# Nanobody variants against a Fusobacterium VirB8 domain protein

The target was a bacterial virulence protein VirB8 domain-containing protein from Fusobacterium.

Target sequence: MGKDKNQKFSWKPSKPFSGNKGDFSIDNPFYDRMLSLSKSCRNWQMAFFIMALFQAGTLSAYFYLANKTKLVPYVIEIEKEKGNFYYSGRMDQVSYVADDSIIFAMLNDFVINTHSISLDKVFTYKKIKREYSFLSSEMKNKMNSDINNLNLEEKFKNKESVDVTVTSMLKNSEDIYQMNWTEKTYRNGSLVSTERKTGNFSVIQDKVNPNDIKVNPLGLIIKDYHITNDLSK

Starting nanobody, numbered sequentially along the chain: QVQLQESGGGLVQAGGSLRLSCAASGSEIEFYDNGWYRQAPGKLRELVAAITFNGSTKYADSVKGRFTISRDNAKNTVYLQMNSLKAEDTAVYYCNAKHAFSSSSPDYWGQGTQVTVSS

Modelled complex:
Amino acid sequence: MGKDKNQKFSWKPSKPFSGNKGDFSIDNPFYDRMLSLSKSCRNWQMAFFIMALFQAGTLSAYFYLANKTKLVPYVIEIEKEKGNFYYSGRMDQVSYVADDSIIFAMLNDFVINTHSISLDKVFTYKKIKREYSFLSSEMKNKMNSDINNLNLEEKFKNKESVDVTVTSMLKNSEDIYQMNWTEKTYRNGSLVSTERKTGNFSVIQDKVNPNDIKVNPLGLIIKDYHITNDLSK
Amino acid sequence: QVQLQESGGGLVQAGGSLRLSCAASGSEIEFYDNGWYRQAPGKLRELVAAITFNGSTKYADSVKGRFTISRDNAKNTVYLQMNSLKAEDTAVYYCNAKHAFSSSSPDYWGQGTQVTVSS
């Protein structure tokens, strides 16, 4: 759709040689368009330069924010967003307070590593051993009993594996995290059974143990846990 | 099945030091709880020091502060550093391994190594 042009106005608004600038009428939309077109040419130039100044200001603000963010040690924030953490290795550095997402990531790994069973005995034992770094002394004893009840040697003899899928994670109270997962047992590649489980975990952040720094650099400790079978299937 | 071989025993003067080694073969020692036991002539075998698969240690009262148990999983070897030895420490020292994750697995024992502390 084209713009109708009013012929009442010279497009050169220069004062020395402003031609045909006379037929102005408020009631005639064609004349208004002609007059507006001539003024718009000059206004477009001013608007372009003003927009360029705003663009420069916007770019300056953008570069300021980008440089400000580069001066902060982003490594900690990036690892937090990825569910990983970055340990500085010094005791005099301020403790990093774990938020709920980091605790959920730790609990996700804990559930998977302690309840999944690979056909490789060494791999299975290594996964389980790793997770003891996240247990209190009392819960290490409870985990010993829970591991014995898994009958791992019988499962290895029967060539059974267990695949764990975490289905949901939620915080029930300030200290209590609920994990729901499914355990699928396979024998010779065929699904034998499916179990659904719910675990409630009480997690605190304690002083980092230097012996556990490679696995638990944030000092996250499960002070209490309770795991039940979901019998409704 | 684990096979355990002790070494490092011998004759030492009172106040001296010895380091016992227990080399394991046939399985990964890192998944075992390990212990050092000793038996003097005419006495029952007693626990001297223990180390769990996750590194926690326990000592008999008679050796606390003098003996140190450690484990090197890469070398599949358990150590007992014995310092400030006394005549009462004279015994045959046995290495023990018990699977941390299987209660039905038997205990495994070494043949023992003689430690004699002279006055």

All structures and binding outcomes described here were computed, and none was measured.

## 1. Position 34

Mutating the nanobody's asparagine 34 to valine strengthened predicted binding. Neither side chain held a steady contact with the target from this CDR1 position, so the contacts did not explain the gain. Valine favors β-strand structure and may have helped indirectly by supporting the fold. The variant became the working design.

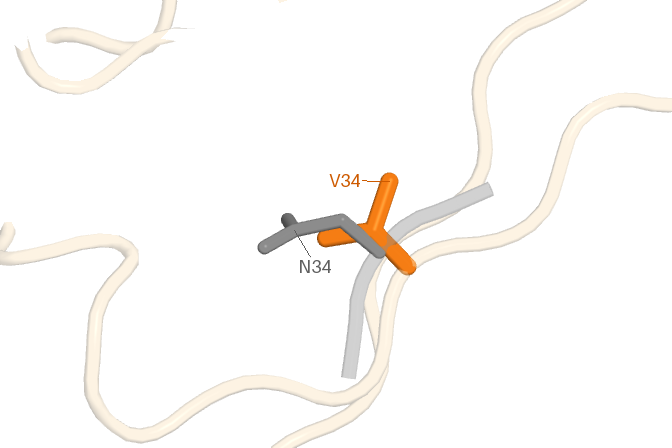
Asparagine 34 to valine, with the old side chain in gray and the new one in orange; target residues, blue in the close-ups, are too distant to appear here. These views use one predicted model apiece and draw its polar contacts as dashes; the discussion ignores those that don't recur across predictions.

## 2. Positions 101 and 104

Phenylalanine 101 to tyrosine, combined with serine 104 to glutamate, was far inferior by the score. In the working design, Phe101 of CDR3 lay against the target's Tyr125, Ile128, Lys129 and Ile147, while Ser104 only grazed its Glu153. The variant could not be placed reliably on the target. A hydroxyl in a largely nonpolar site or a negative charge near Glu153 could have been responsible. Neither mutation was kept.

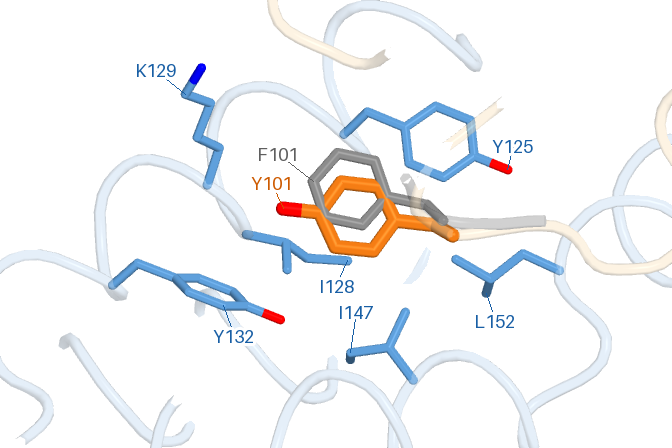
Phenylalanine 101 to tyrosine, with target residues including Tyr125, Ile128, Lys129 and Ile147.

## 3. Positions 54 and 99

With asparagine 54 to glutamine and histidine 99 to tyrosine, predicted binding was much weaker. Asn54 in CDR2 had made marginal contact with the target's Tyr132 and Lys140, and His99 in CDR3 had rested on its Tyr125. No dependable binding geometry emerged. Both replacements were larger and may have crowded the interface, but their effects could not be separated, and both were dropped.

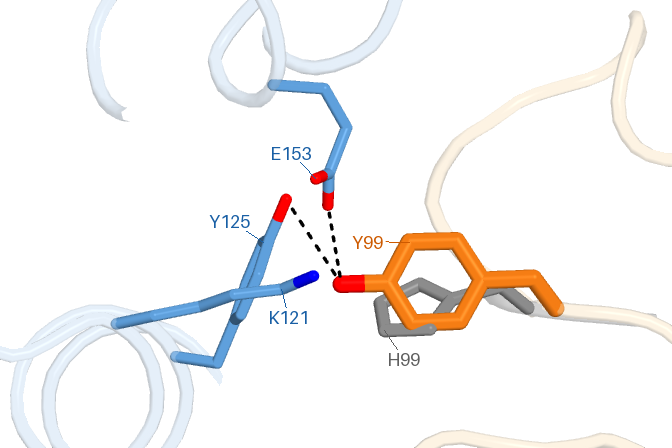
Histidine 99 to tyrosine, with the target's Lys121, Tyr125 and Glu153.

## 4. Positions 30 and 31

The variant carrying glutamate 30 to tyrosine and phenylalanine 31 to serine was markedly inferior by the score. In CDR1, Glu30 had formed a salt bridge with the target's Lys129, and Phe31 had covered its Val122, Tyr125 and Lys126. Removing a charge and a broad nonpolar surface together probably explained why the modelled complex became uncertain. The working design was unchanged.

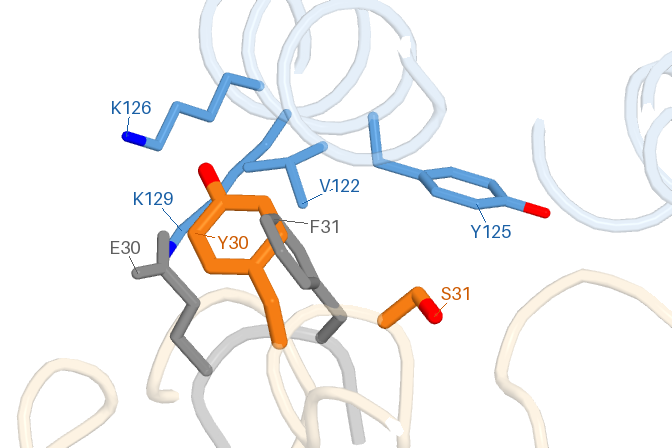
Glutamate 30 to tyrosine and phenylalanine 31 to serine, with the target's Val122, Tyr125, Lys126 and Lys129.

## 5. Position 30

Glutamate 30 to glutamine, on its own, sharply weakened predicted binding. Glutamine has nearly the shape of glutamate and can form hydrogen bonds, but it cannot make a salt bridge with the target's Lys129. The variant had no well-defined placement, which suggested that the negative charge itself mattered. Glu30 was retained.

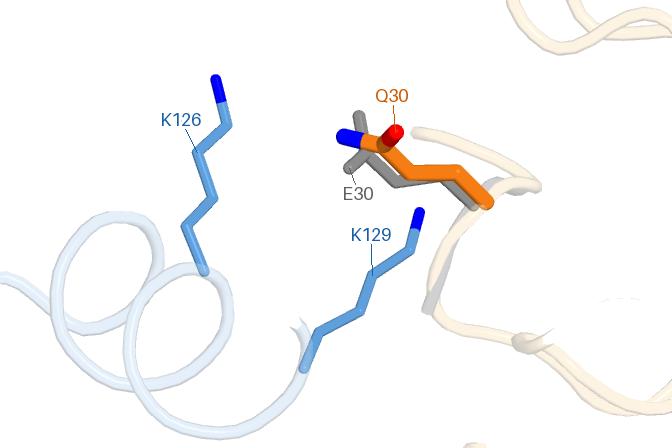
Glutamate 30 to glutamine, laid onto the earlier design's pose, with the target's Lys126 and Lys129.

## 6. Positions 31 and 105

Pairing phenylalanine 31 to leucine with serine 105 to tryptophan gave a far inferior score. Phe31 had spanned the target's Val122, Tyr125 and Lys126, whereas Ser105 in CDR3 had no lasting contact. The new arrangement was too uncertain to interpret. Leucine may have been a poor substitute for a flat ring, although the bulky tryptophan could also have disturbed CDR3. Both were discarded.

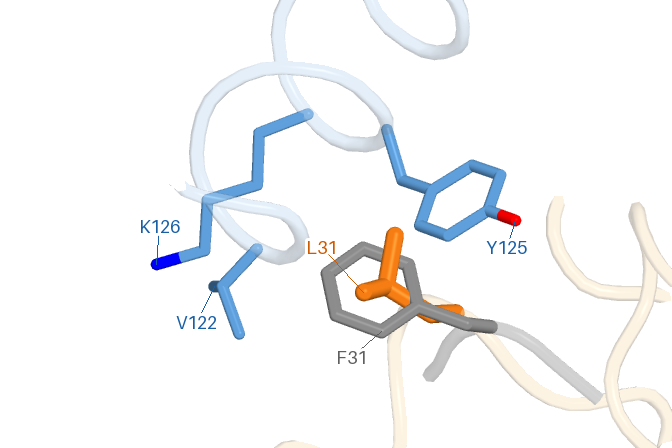
Phenylalanine 31 to leucine, with the target's Val122, Tyr125 and Lys126.

## 7. Position 101

Predicted binding was weaker after the mutation of phenylalanine 101 to methionine. Met101 still reached the target's Tyr125, Ile128 and Ile147 but lost the contact with Lys129. A flexible hydrophobic chain apparently filled this site less well than a rigid ring, and Phe101 stayed.

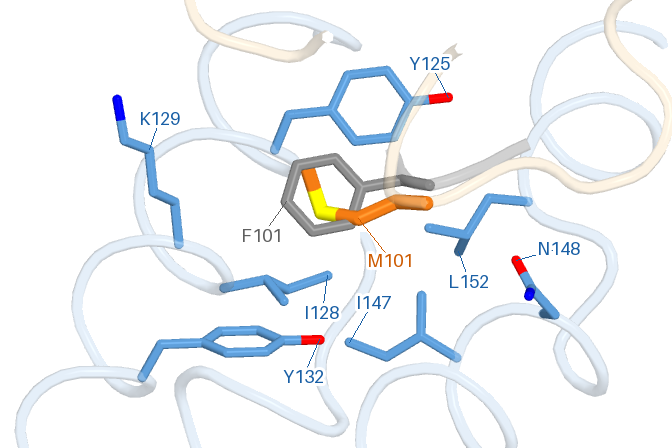
Phenylalanine 101 to methionine, with target residues including Tyr125, Ile128, Lys129 and Ile147.

## 8. Position 31

Phenylalanine 31 to aspartate left the nanobody far inferior by the score. The ring that had lain across the target's Val122, Tyr125 and Lys126 gave way to a short, charged side chain, and no credible complex was obtained. The nearby lysines evidently did not compensate, suggesting that this site depended on nonpolar packing. The mutation was rejected.

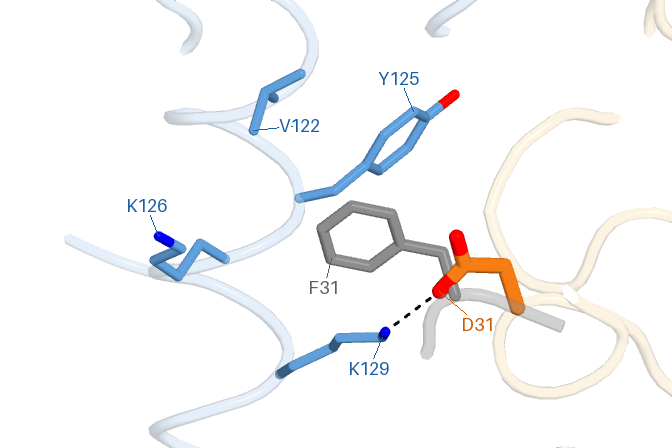
Phenylalanine 31 to aspartate, with the target's Val122, Tyr125, Lys126 and Lys129.

## 9. Position 104

Changing serine 104 to arginine left predicted binding essentially unchanged. Ser104 had brushed the target's Glu153, and Arg104 instead brushed its Asn151, forming no salt bridge with the glutamate. The position appeared peripheral, and the working design kept serine.

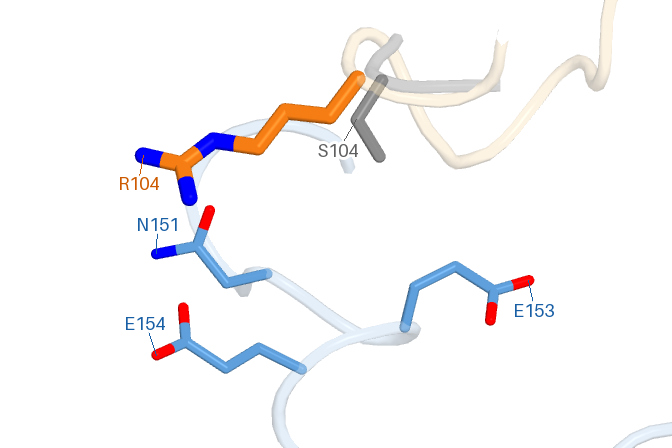
Serine 104 to arginine, with the target's Asn151, Glu153 and Glu154.

## 10. Positions 30 and 31

Glutamate 30 to glutamine together with phenylalanine 31 to tyrosine produced much weaker predicted binding. The mutations removed the charge paired with the target's Lys129 and added a hydroxyl to the ring facing its Val122, Tyr125 and Lys126. The nanobody's placement was unresolved. Because Gln30 alone had been similarly damaging, the result said little about Tyr31. Neither was carried forward.

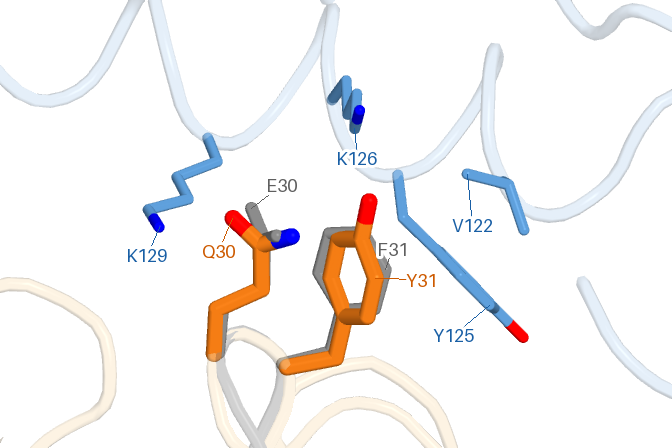
Glutamate 30 to glutamine and phenylalanine 31 to tyrosine, laid onto the earlier design's pose, with the target's Val122, Tyr125, Lys126 and Lys129.

## 11. Positions 28 and 54

The combination of glutamate 28 to leucine and asparagine 54 to threonine was superior by the score. Glu28 in CDR1 had lacked a steady partner, but Leu28 met the target's Val122. Thr54 settled against the target's Tyr132, replacing the slight contacts of Asn54 with Tyr132 and Lys140. Added nonpolar packing at either position could have explained the gain. Both mutations joined Val34 in the working design.

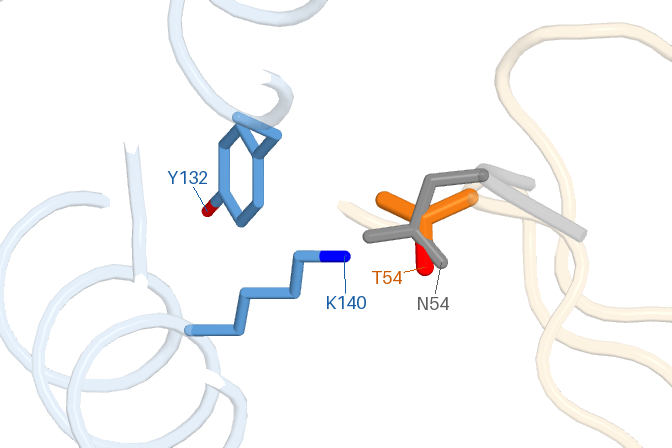
Asparagine 54 to threonine, with the target's Tyr132 and Lys140.

## 12. Position 31

Mutating phenylalanine 31 to isoleucine greatly weakened predicted binding. Phe31 had bridged the target's Val122, Tyr125 and Lys126, and without it no trustworthy binding mode was found. Since isoleucine is also nonpolar, the site probably required the size or flatness of the ring as well as its hydrophobicity. Phe31 remained.

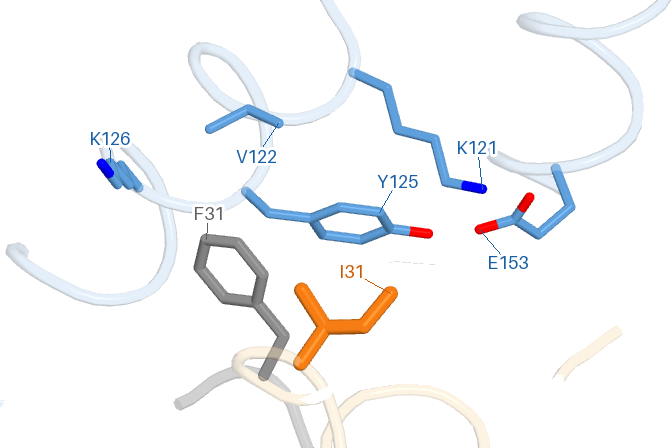
Phenylalanine 31 to isoleucine, with target residues including Val122, Tyr125 and Lys126.

## 13. Position 53

Phenylalanine 53 to aspartate was inferior by the score. Phe53 in CDR2 had leaned on the target's Lys129 and Tyr132. Asp53 instead formed a salt bridge and a backbone hydrogen bond with Lys129, plus a hydrogen bond with the target's Asn144.

The effects spread across the interface. The nanobody's Thr54 gained contact with Lys140, and its Phe101 gained contact with Asn144 and a backbone-to-backbone hydrogen bond with Asn148. However, Phe101 lost Ile128, and Glu30 lost its salt bridge to Lys129. Asp53 seemed to have taken over an already paired lysine at the expense of aromatic packing, and it was not adopted.

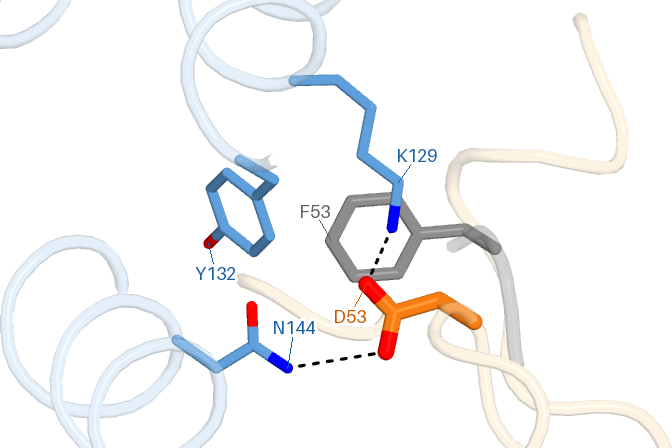
Phenylalanine 53 to aspartate, with the target's Lys129, Tyr132 and Asn144.

## 14. Positions 56 and 103

Serine 56 to aspartate and serine 103 to proline together gave stronger predicted binding. Ser56 in CDR2 had made no stable contact, whereas Asp56 formed a salt bridge with the target's Lys140. In CDR3, Pro103 packed against the target's Asn148, replacing a backbone hydrogen bond from Ser103. The nanobody's Phe101 also gained contact with Leu152, and its Ser102 with Glu153. The new charge pair, a stiffer loop or both may have contributed, and both mutations were kept.

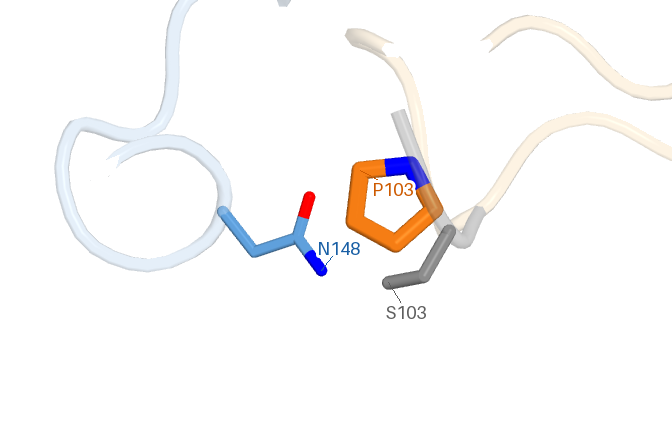
Serine 103 to proline, with the target's Asn148.

## Final design and target preferences

Variant 14 was the best design overall, far superior to the starting nanobody by the score and with a confidently predicted interface. It carried Leu28, Val34, Thr54, Asp56 and Pro103, although the contact of Leu28 with the target's Val122 was not evident in the final model.

Final sequence: QVQLQESGGGLVQAGGSLRLSCAASGSLIEFYDVGWYRQAPGKLRELVAAITFTGDTKYADSVKGRFTISRDNAKNTVYLQMNSLKAEDTAVYYCNAKHAFSPSSPDYWGQGTQVTVSS

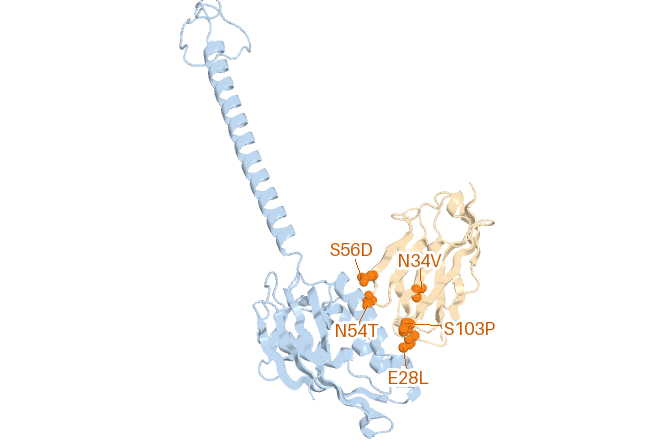
The final complex, with the target in pale blue, the nanobody in pale orange and side chains that differ from the start as orange spheres.

On this largely helical site, the predictions favored three phenylalanines in the nanobody: Phe31 over the target's Val122, Tyr125 and Lys126; Phe53 against its Lys129 and Tyr132; and Phe101 among its Tyr125, Ile128, Ile147 and Leu152. They also favored a negative charge at nanobody position 30 to pair with Lys129. His99 stayed against the target's Tyr125 but was never varied alone.

Around this core, the predictions favored Val34 and, as pairs, Leu28 with Thr54 and Asp56 with Pro103. The latter pairs offered compact packing on the target's Tyr132 and Asn148 and an acidic partner for its Lys140. The changes to avoid, by these predictions, were neutralizing Glu30 and trading the core rings for aliphatic or acidic side chains, even when the replacement made new polar contacts.